Substitutions in a minibinder against a Bacillota inorganic diphosphatase

The surface that the binder covers on this inorganic diphosphatase from Bacillota is made mostly of loops, with a few strand residues and a little helix. One part is crowded with aspartates and glutamates, and another presents a cluster of aromatic rings. All structures and binding outcomes described here are computed, and none is measured.

Target sequence: MTSKQSIQKTQLSKTKKHTLKVTIDRPIGYTDKFGNVYPLNYGFVEGVIGGDGEEQDVYVLSRKISEPIDTFQGDLIAVITRNDDVEDKWVVAAPNENFTIEEIREKVHFIEQYFDSEIKLI

Starting minibinder, 71 residues: QTISKEEVFEVFRQLPPFLAPRLIERFDRFAGGLQRFTEEDLDRIGRELAKLFHPRDVRRFIRRVKVRMAQ

This is the structural model for those sequences.
Amino acid sequence: MTSKQSIQKTQLSKTKKHTLKVTIDRPIGYTDKFGNVYPLNYGFVEGVIGGDGEEQDVYVLSRKISEPIDTFQGDLIAVITRNDDVEDKWVVAAPNENFTIEEIREKVHFIEQYFDSEIKLI
Amino acid sequence: QTISKEEVFEVFRQLPPFLAPRLIERFDRFAGGLQRFTEEDLDRIGRELAKLFHPRDVRRFIRRVKVRMAQ
């Protein structure tokens, strides 16, 4: 029996740090059909439904992990909102690691450069 | 309830320029001459698209179309 993570997206903006388990389906080195190479681990949180009705997408950041991985557990540190989209992206970081907005922006630029988006720290 | 091919392409054109033209081309190919699509048609085409694009992305593309279709 799997226990789904039940916290609604709206509730997360009002809480302190929240530890999440991320399933990685685009690990470091993943190349999509458009030629974008993922320089970070990217995936989703099972059971958490985002604004578009699909599972919540997550960028994983860590200063210690620089290799492809299958799963990750860390703290929600930021939400990326896209002004022309109903879908947000979450940023999950390794425990005890801090990232500035500018560092996050640099790490996610490879995709977020194509969207009108804003980063909000949790 | 149905959506026209023209309306589907309007939805896809709101996506980034690196994505929209290729998605439109592949959707049109899998449409097989259809000019209007039921939800079942969209799901069938979505399954074909998922062979070419990441499945989670395809589900999002198809959901955007379904949201437009419901309006």

In the starting model, binder Pro16, Phe18, Leu19 and Phe53 cover the aromatic patch of target Phe34, Tyr114 and Phe115. Arginines on binder helix 4 face the acidic patch of target Asp25, Asp52, Glu54, Asp57, Asp85 and Glu87. Substitutions always refer to the binder. Each design is made from the running best, initially the starting sequence.

The first design is Gln14→Arg + Leu52→Thr + His54→Asp. Gln14 in helix 1 has no stable target contact, Leu52 in helix 3 grazes target Lys33, and loop residue His54 hydrogen-bonds to target Asp25 while resting against target Arg26. What this variant does to predicted binding is reduce it. The model gives no reliable placement, but a plausible cause is repulsion between the new aspartate and target Asp25.

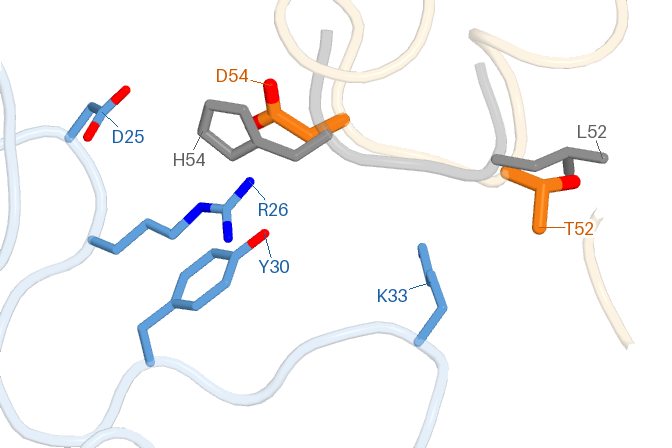
His54→Asp and Leu52→Thr near target Asp25, Arg26, Tyr30 and Lys33, with old side chains gray, new ones orange and target residues blue. These views use one predicted model apiece and draw its polar contacts as dashes; only those that persist from model to model count as bonds in the text.

Arg56→Tyr + Arg60→Ser changes helix 4. Arg56 forms salt bridges with target Asp25 and Asp57 and lies against target Phe44. Arg60 bridges to target Asp52, Asp57 and Glu87 and hydrogen-bonds to the backbone of target Glu55. Per the model, binding moves downward from the running best. The new contacts are uncertain, though neither neutral side chain could replace those salt bridges.

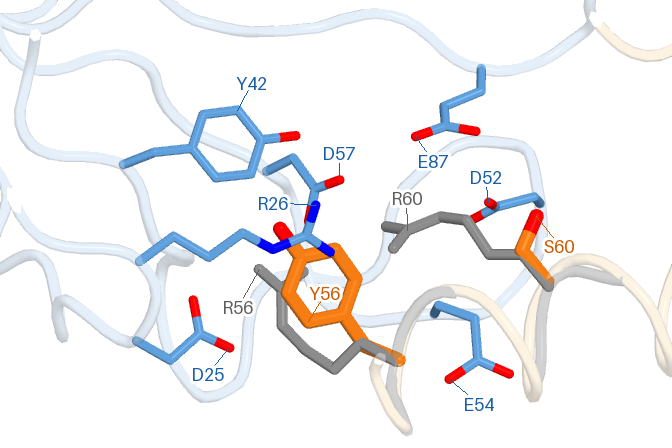
Arg56→Tyr + Arg60→Ser, overlaid on the earlier pose, with target Asp25, Asp52, Asp57 and Glu87.

In Arg22→Lys + Arg60→Asp, helix 2 exchanges an arginine that hydrogen-bonds to the backbone of target Lys33, and Arg60 changes within the acidic patch. Swapping in this pair is expected to leave a weaker binder. No dependable complex emerges. Lysine keeps its position's charge, so the likelier problem is an aspartate among the target's carboxylates.

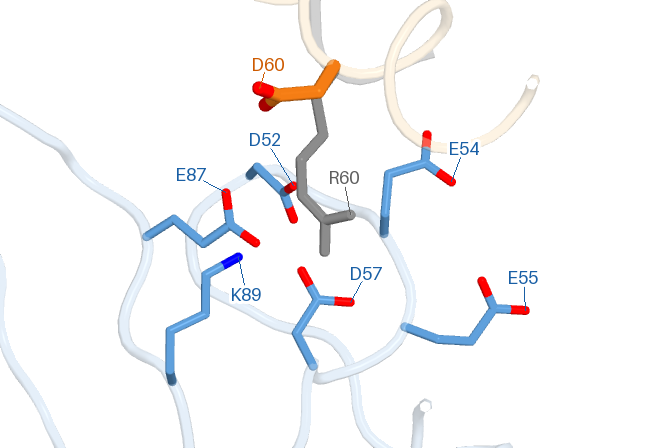
Arg60→Asp among target Asp52, Glu54, Asp57 and Glu87.

Leu52→Val + Phe61→Gln replaces the leucine that brushes target Lys33 and a helix 4 ring with no persistent target contact. As a variant of the running best, it is a weaker binder in the prediction. Its placement is unresolved, and the old contacts do not explain the loss. The substitutions may disturb the binder's own packing.

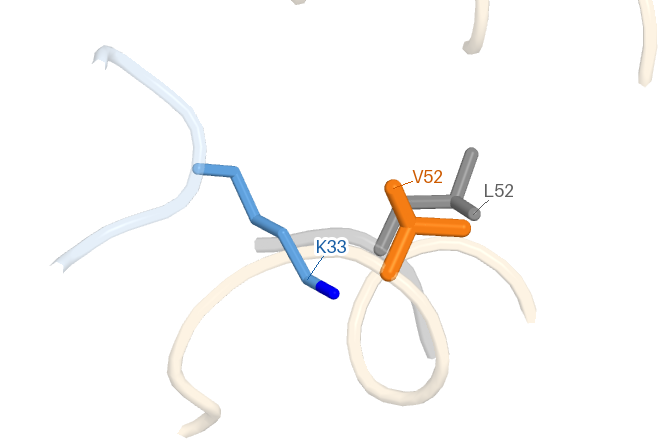
Leu52→Val beside target Lys33.

Phe18→Lys + Leu19→Phe sits where a loop enters helix 2. Phe18 lies against target Phe34 and Tyr114, and Leu19 touches only target Phe34. Bearing these substitutions, the binder is predicted to bind far more strongly, and this design becomes the running best.

Binder Phe19 now reaches target Phe34, Tyr114 and Phe115. Binder Lys18 keeps the contact with target Tyr114 and adds a hydrogen bond to the backbone of target Phe34. The unchanged binder Phe61 also comes to rest on target Phe34. The larger ring at position 19 probably fills the aromatic patch better, while lysine offers both a nonpolar stem and a polar tip, although their contributions cannot be separated.

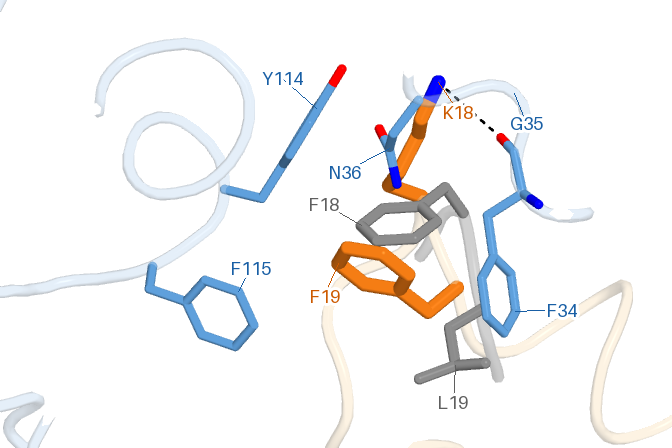
Phe18→Lys + Leu19→Phe with target Phe34, Tyr114 and Phe115.

With Lys18 and Phe19 carried forward, the next design is Pro16→Phe + Arg60→Asn. Loop residue Pro16 nestles against target Tyr114 and Phe115, and Arg60 retains its salt bridges in the acidic patch. The computed effect on binding is a large reduction, with no trustworthy pose. Asparagine lacks arginine's reach and charge, and removing proline may also loosen the loop.

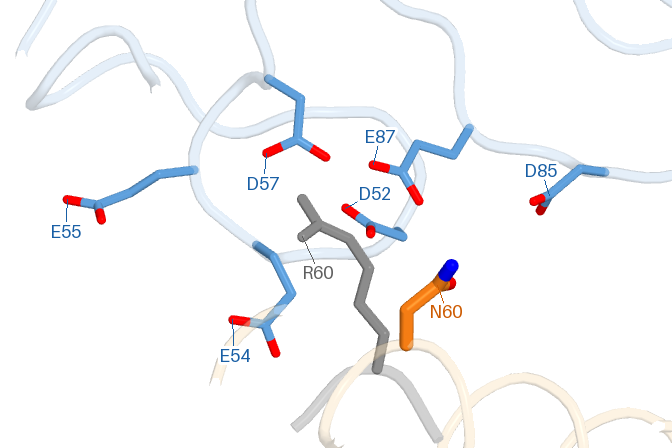
Arg60→Asn with target Asp52, Glu54, Asp57, Asp85 and Glu87.

Arg59→Asn + Arg60→Asn alters neighbors on helix 4. Arg59 pairs with target Glu54, which Arg60 also touches. Per the model, binding falls far below the running best. The geometry is unsettled, but the loss of positive charge facing the acidic loops is a reasonable explanation.

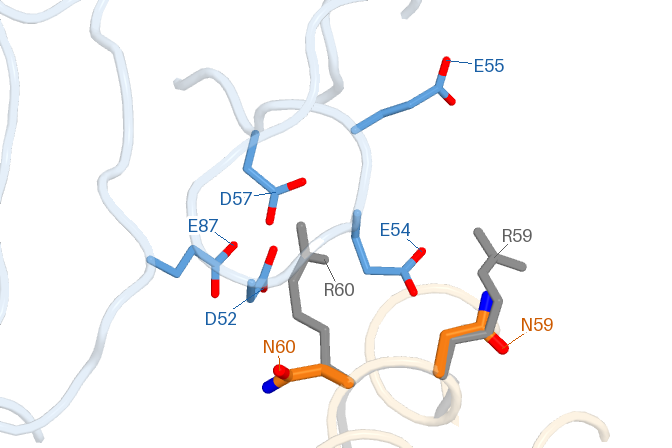
Arg59→Asn + Arg60→Asn, overlaid on the earlier pose, near target Asp52, Glu54, Asp57 and Glu87.

Asp57→Tyr + Phe61→Leu + Arg63→Ser also lies in helix 4. Binder Asp57 forms a salt bridge with target Arg26, and Phe61 touches target Phe34. Arg63 pairs with target Glu54, lies over target Gly53 and hydrogen-bonds to the backbone of target Asp52. Swapping these in is predicted to leave a much weaker binder. The model cannot place it with confidence, and lost charge pairs and the missing ring could each contribute.

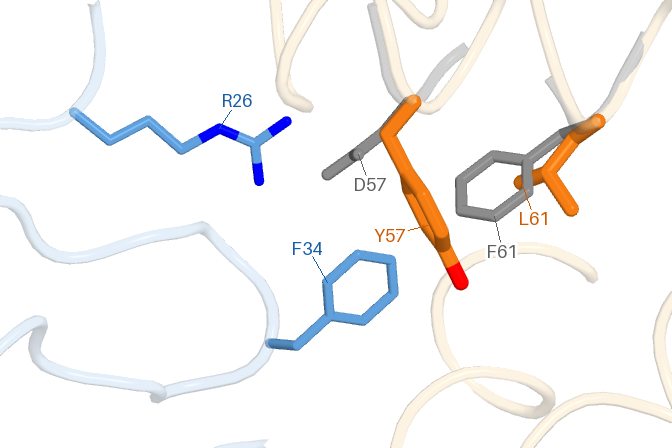
Asp57→Tyr and Phe61→Leu, overlaid on the earlier pose, with target Arg26 and Phe34.

Phe19→Trp + Arg56→Phe involves both patches: Phe19 spans the target's aromatic cluster, and Arg56 pairs with target Asp25 and Asp57. This variant of the running best is modelled as a far weaker binder, without a reliable arrangement. Tryptophan may be too bulky here, but the loss of the Arg56 salt bridges could equally account for the result.

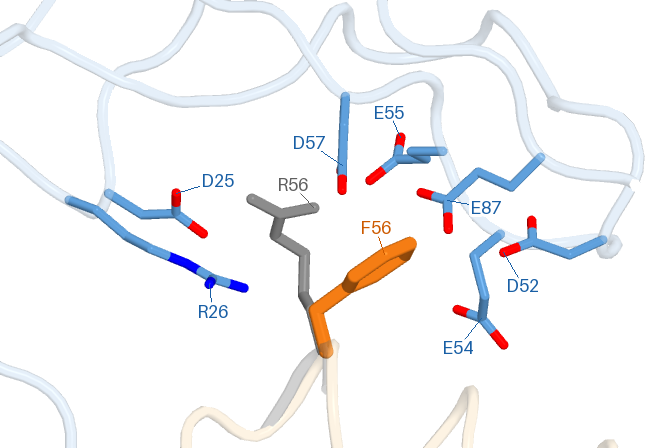
Arg56→Phe, overlaid on the earlier pose, near target Asp25, Arg26 and Asp57.

Lys18→Tyr + His54→Tyr changes two loop residues. Lys18 contacts target Tyr114 and the backbone of target Phe34, while His54 meets target Asp25 and Arg26. Bearing both tyrosines, the binder is expected to bind much less strongly. Their contacts cannot be assigned, but the larger rings may fail to reproduce the hydrogen-bond geometry of the old residues.

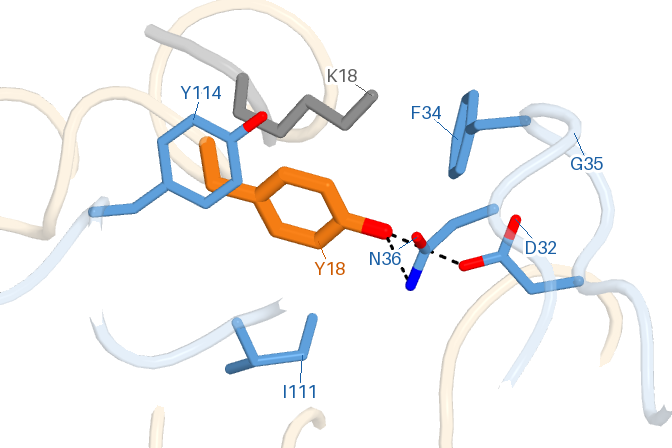
Lys18→Tyr near target Phe34, Asn36, Ile111 and Tyr114.

In Gln14→Arg + Arg22→Val + His54→Glu, the old Gln14 has no regular partner, Arg22 bonds to the backbone of target Lys33, and His54 bonds to target Asp25. What the variant does to modelled binding is reduce it sharply.

Here the contacts can be read. Binder Arg14 grazes target Asp84, and Val22 rests on target Phe34. Binder Glu54 lacks the bond to target Asp25, instead lying against target Arg26, Asp32 and Lys33 and hydrogen-bonding to target Tyr30 and the Lys33 backbone. Elsewhere, binder Asp57 comes near the like charge of target Asp32, binder Lys18 loses its backbone bond, and binder Arg56 and Arg63 lose contact with target Phe44 and Gly53, respectively. The glutamate may be avoiding target Asp25 and shifting the interface, so that local gains come at a wider cost.

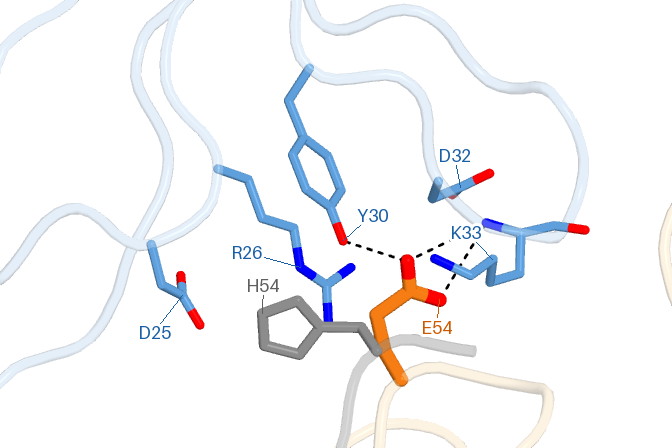
His54→Glu with target Asp25, Arg26, Tyr30, Asp32 and Lys33.

Phe9→Leu + His54→Asp combines a helix 1 position lacking any lasting target contact with the histidine beside target Asp25 and Arg26. Per the model, binding moves steeply downward, and the pose is indeterminate. An acid near target Asp25 is again suspect, though Phe9 may matter to the binder's fold.

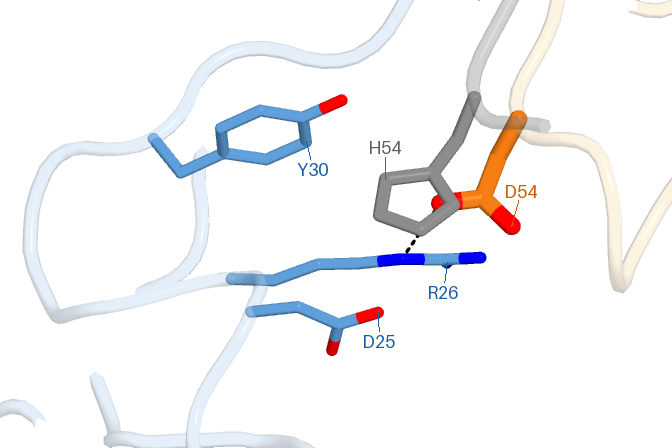
His54→Asp beside target Asp25, Arg26 and Tyr30.

His54→Glu + Arg59→Tyr + Arg64→Val replaces the same histidine and two helix 4 arginines, which form salt bridges with target Glu54 and Asp85, respectively. Swapping in all three leaves a far weaker binder in the calculation. No clear placement is found. Each substitution makes the binder more negative, which probably suits this acidic surface poorly.

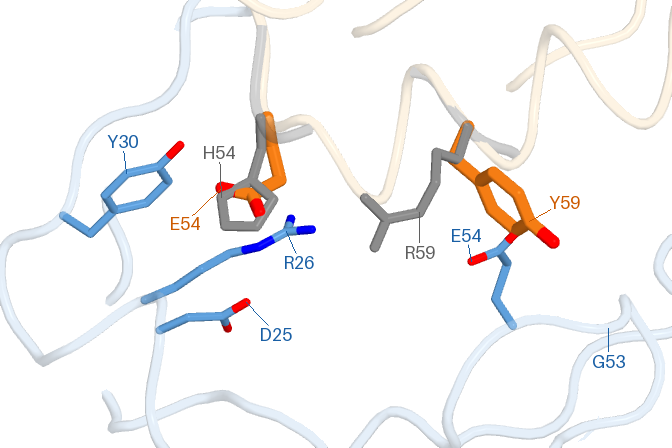
His54→Glu and Arg59→Tyr, overlaid on the earlier pose, with target Asp25, Arg26 and Glu54.

Phe19→Thr + Arg22→Asp changes helix 2, where Phe19 meets the target's aromatic rings and Arg22 reaches the backbone of target Lys33. As a variant of the running best, it is predicted to be a much weaker binder. Its contacts remain uncertain. Threonine is probably too small and polar to cover the rings, and the aspartate's share is unknown.

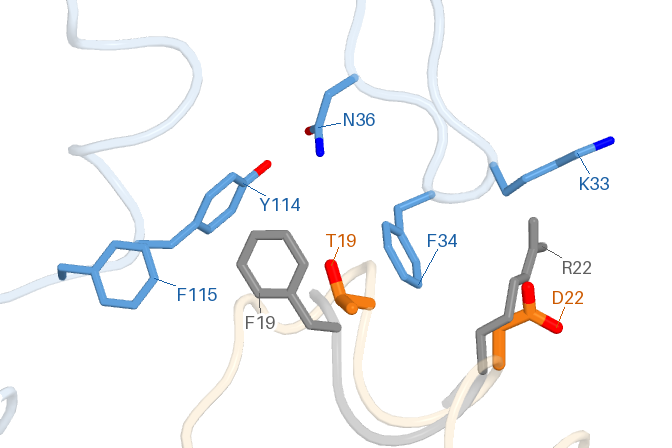
Phe19→Thr + Arg22→Asp with target Lys33, Phe34, Tyr114 and Phe115.

In Leu52→Val + His54→Glu + Val67→Arg, Leu52 lightly contacts target Lys33, His54 engages target Asp25 and Arg26, and Val67 in helix 4 has no consistent target partner. Bearing these substitutions, the binder is computed to bind far less strongly, with no well-defined complex. The result fits the other designs with an acid at binder position 54, although valine at 52 may also destabilize helix 3.

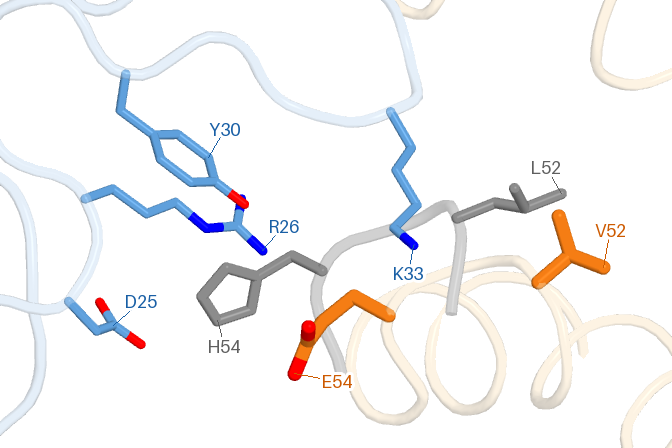
His54→Glu and Leu52→Val near target Asp25, Arg26, Tyr30 and Lys33.

Lys18→Met + Arg60→His + Arg63→His replaces the lysine bonded to the backbone of target Phe34 and two arginines engaged with the acidic patch. Its effect on predicted binding is a large decrease. Binder Met18 keeps only the contact with target Tyr114, His60 hydrogen-bonds to target Asp85 and Glu87, and His63 leans on target Asp52. The salt bridges and backbone bonds at these positions are gone, suggesting that shorter, mostly neutral histidines stand in poorly for arginine.

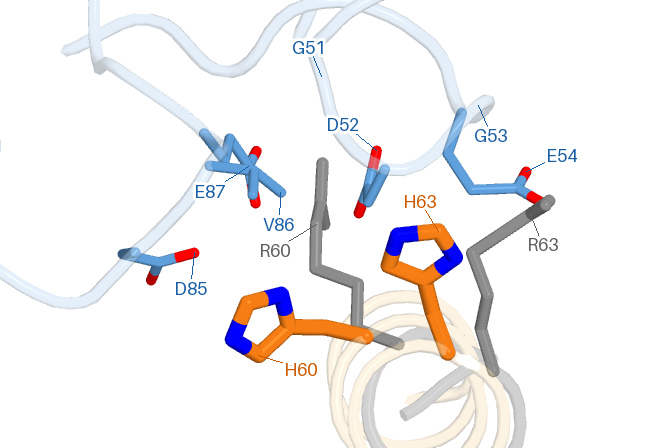
Arg60→His and Arg63→His with target Asp52, Glu54, Asp85 and Glu87.

Pro16→Phe + Arg56→His + Arg64→Ile changes the proline against target Tyr114 and Phe115 and the arginines that pair with target Asp25, Asp57 and Asp85. Per the model, binding drops far below the running best. Without a dependable pose, lost salt bridges are the simplest reading, and a change in loop shape is also possible.

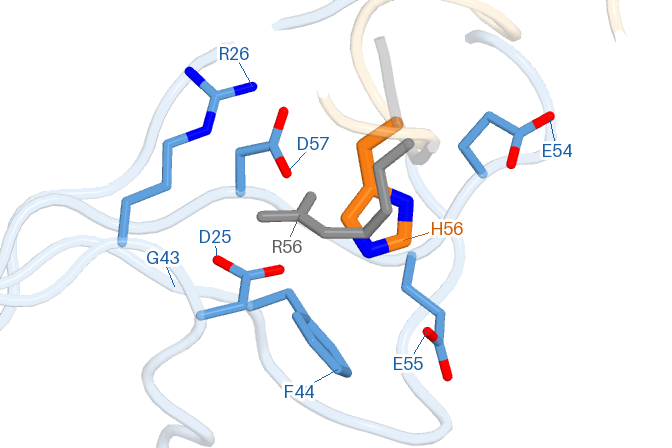
Arg56→His near target Asp25, Arg26, Phe44 and Asp57.

Arg22→Val + Arg26→Glu + Phe61→Tyr involves helices 2 and 4. Arg22 bonds to the backbone of target Lys33, binder Arg26 has no sustained target contact, and Phe61 lies against target Phe34. Swapping these in is predicted to leave a stronger binder, and the design becomes the running best.

Binder Glu26 forms a salt bridge with target Lys33, while Val22 and Tyr61 both touch target Phe34. Binder Lys18 trades its backbone bond for a hydrogen bond to target Tyr114. The new charge pair and added nonpolar cover probably help, but no substitution is isolated. Val22 also appears in a much poorer design alongside His54→Glu, so it does not ensure a gain.

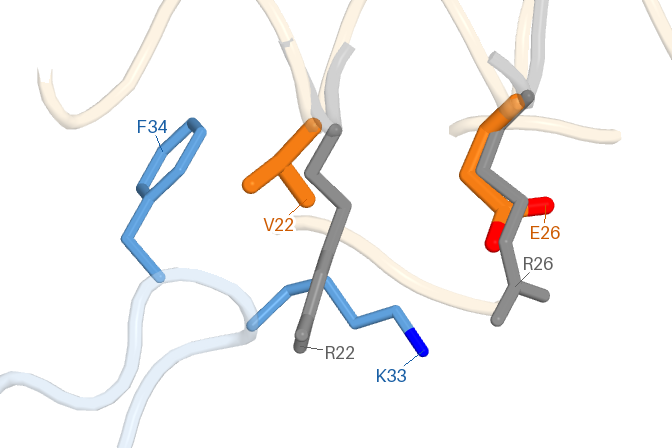
Arg22→Val and Arg26→Glu with target Lys33 and Phe34.

The best design overall carries Phe18→Lys + Leu19→Phe + Arg22→Val + Arg26→Glu + Phe61→Tyr. It is predicted to bind far better than the start, and its interface is modelled with confidence.

Final sequence: QTISKEEVFEVFRQLPPKFAPVLIEEFDRFAGGLQRFTEEDLDRIGRELAKLFHPRDVRRYIRRVKVRMAQ

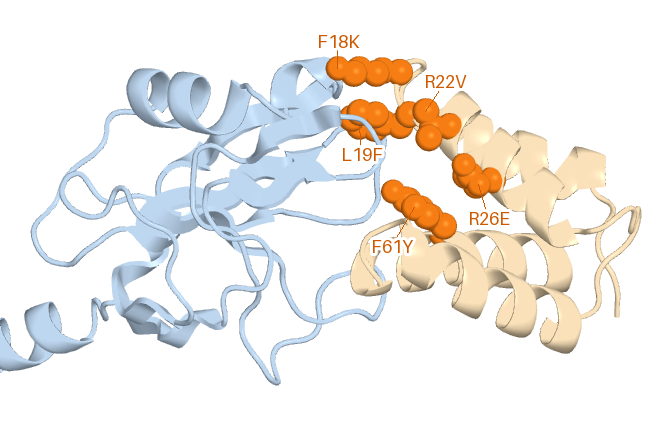
The whole final complex, with the target pale blue, the binder pale orange and side chains that differ from the start as orange spheres.

The predictions favor a binder that serves both target patches. Over target Phe34, Tyr114 and Phe115, they favor binder Phe19 together with Lys18, supported by Pro16, Val22, Phe53 and an aromatic ring at 61. Over the acidic patch, they favor long, positive arginines at binder positions 56, 59, 60, 63 and 64, and every design that replaces Arg60 ranks lower. Binder position 54 is best kept as histidine, while acids fit where they meet a positive partner, as binder Glu26 does with target Lys33 and binder Asp57 with target Arg26.

The predictions disfavor an acid at binder position 54, neutral or acidic replacements for the interface arginines of helix 4, and possibly a much smaller or larger residue at 19. Because every design combines substitutions, these preferences are firmest where a pattern recurs, as at binder positions 54, 56 and 60.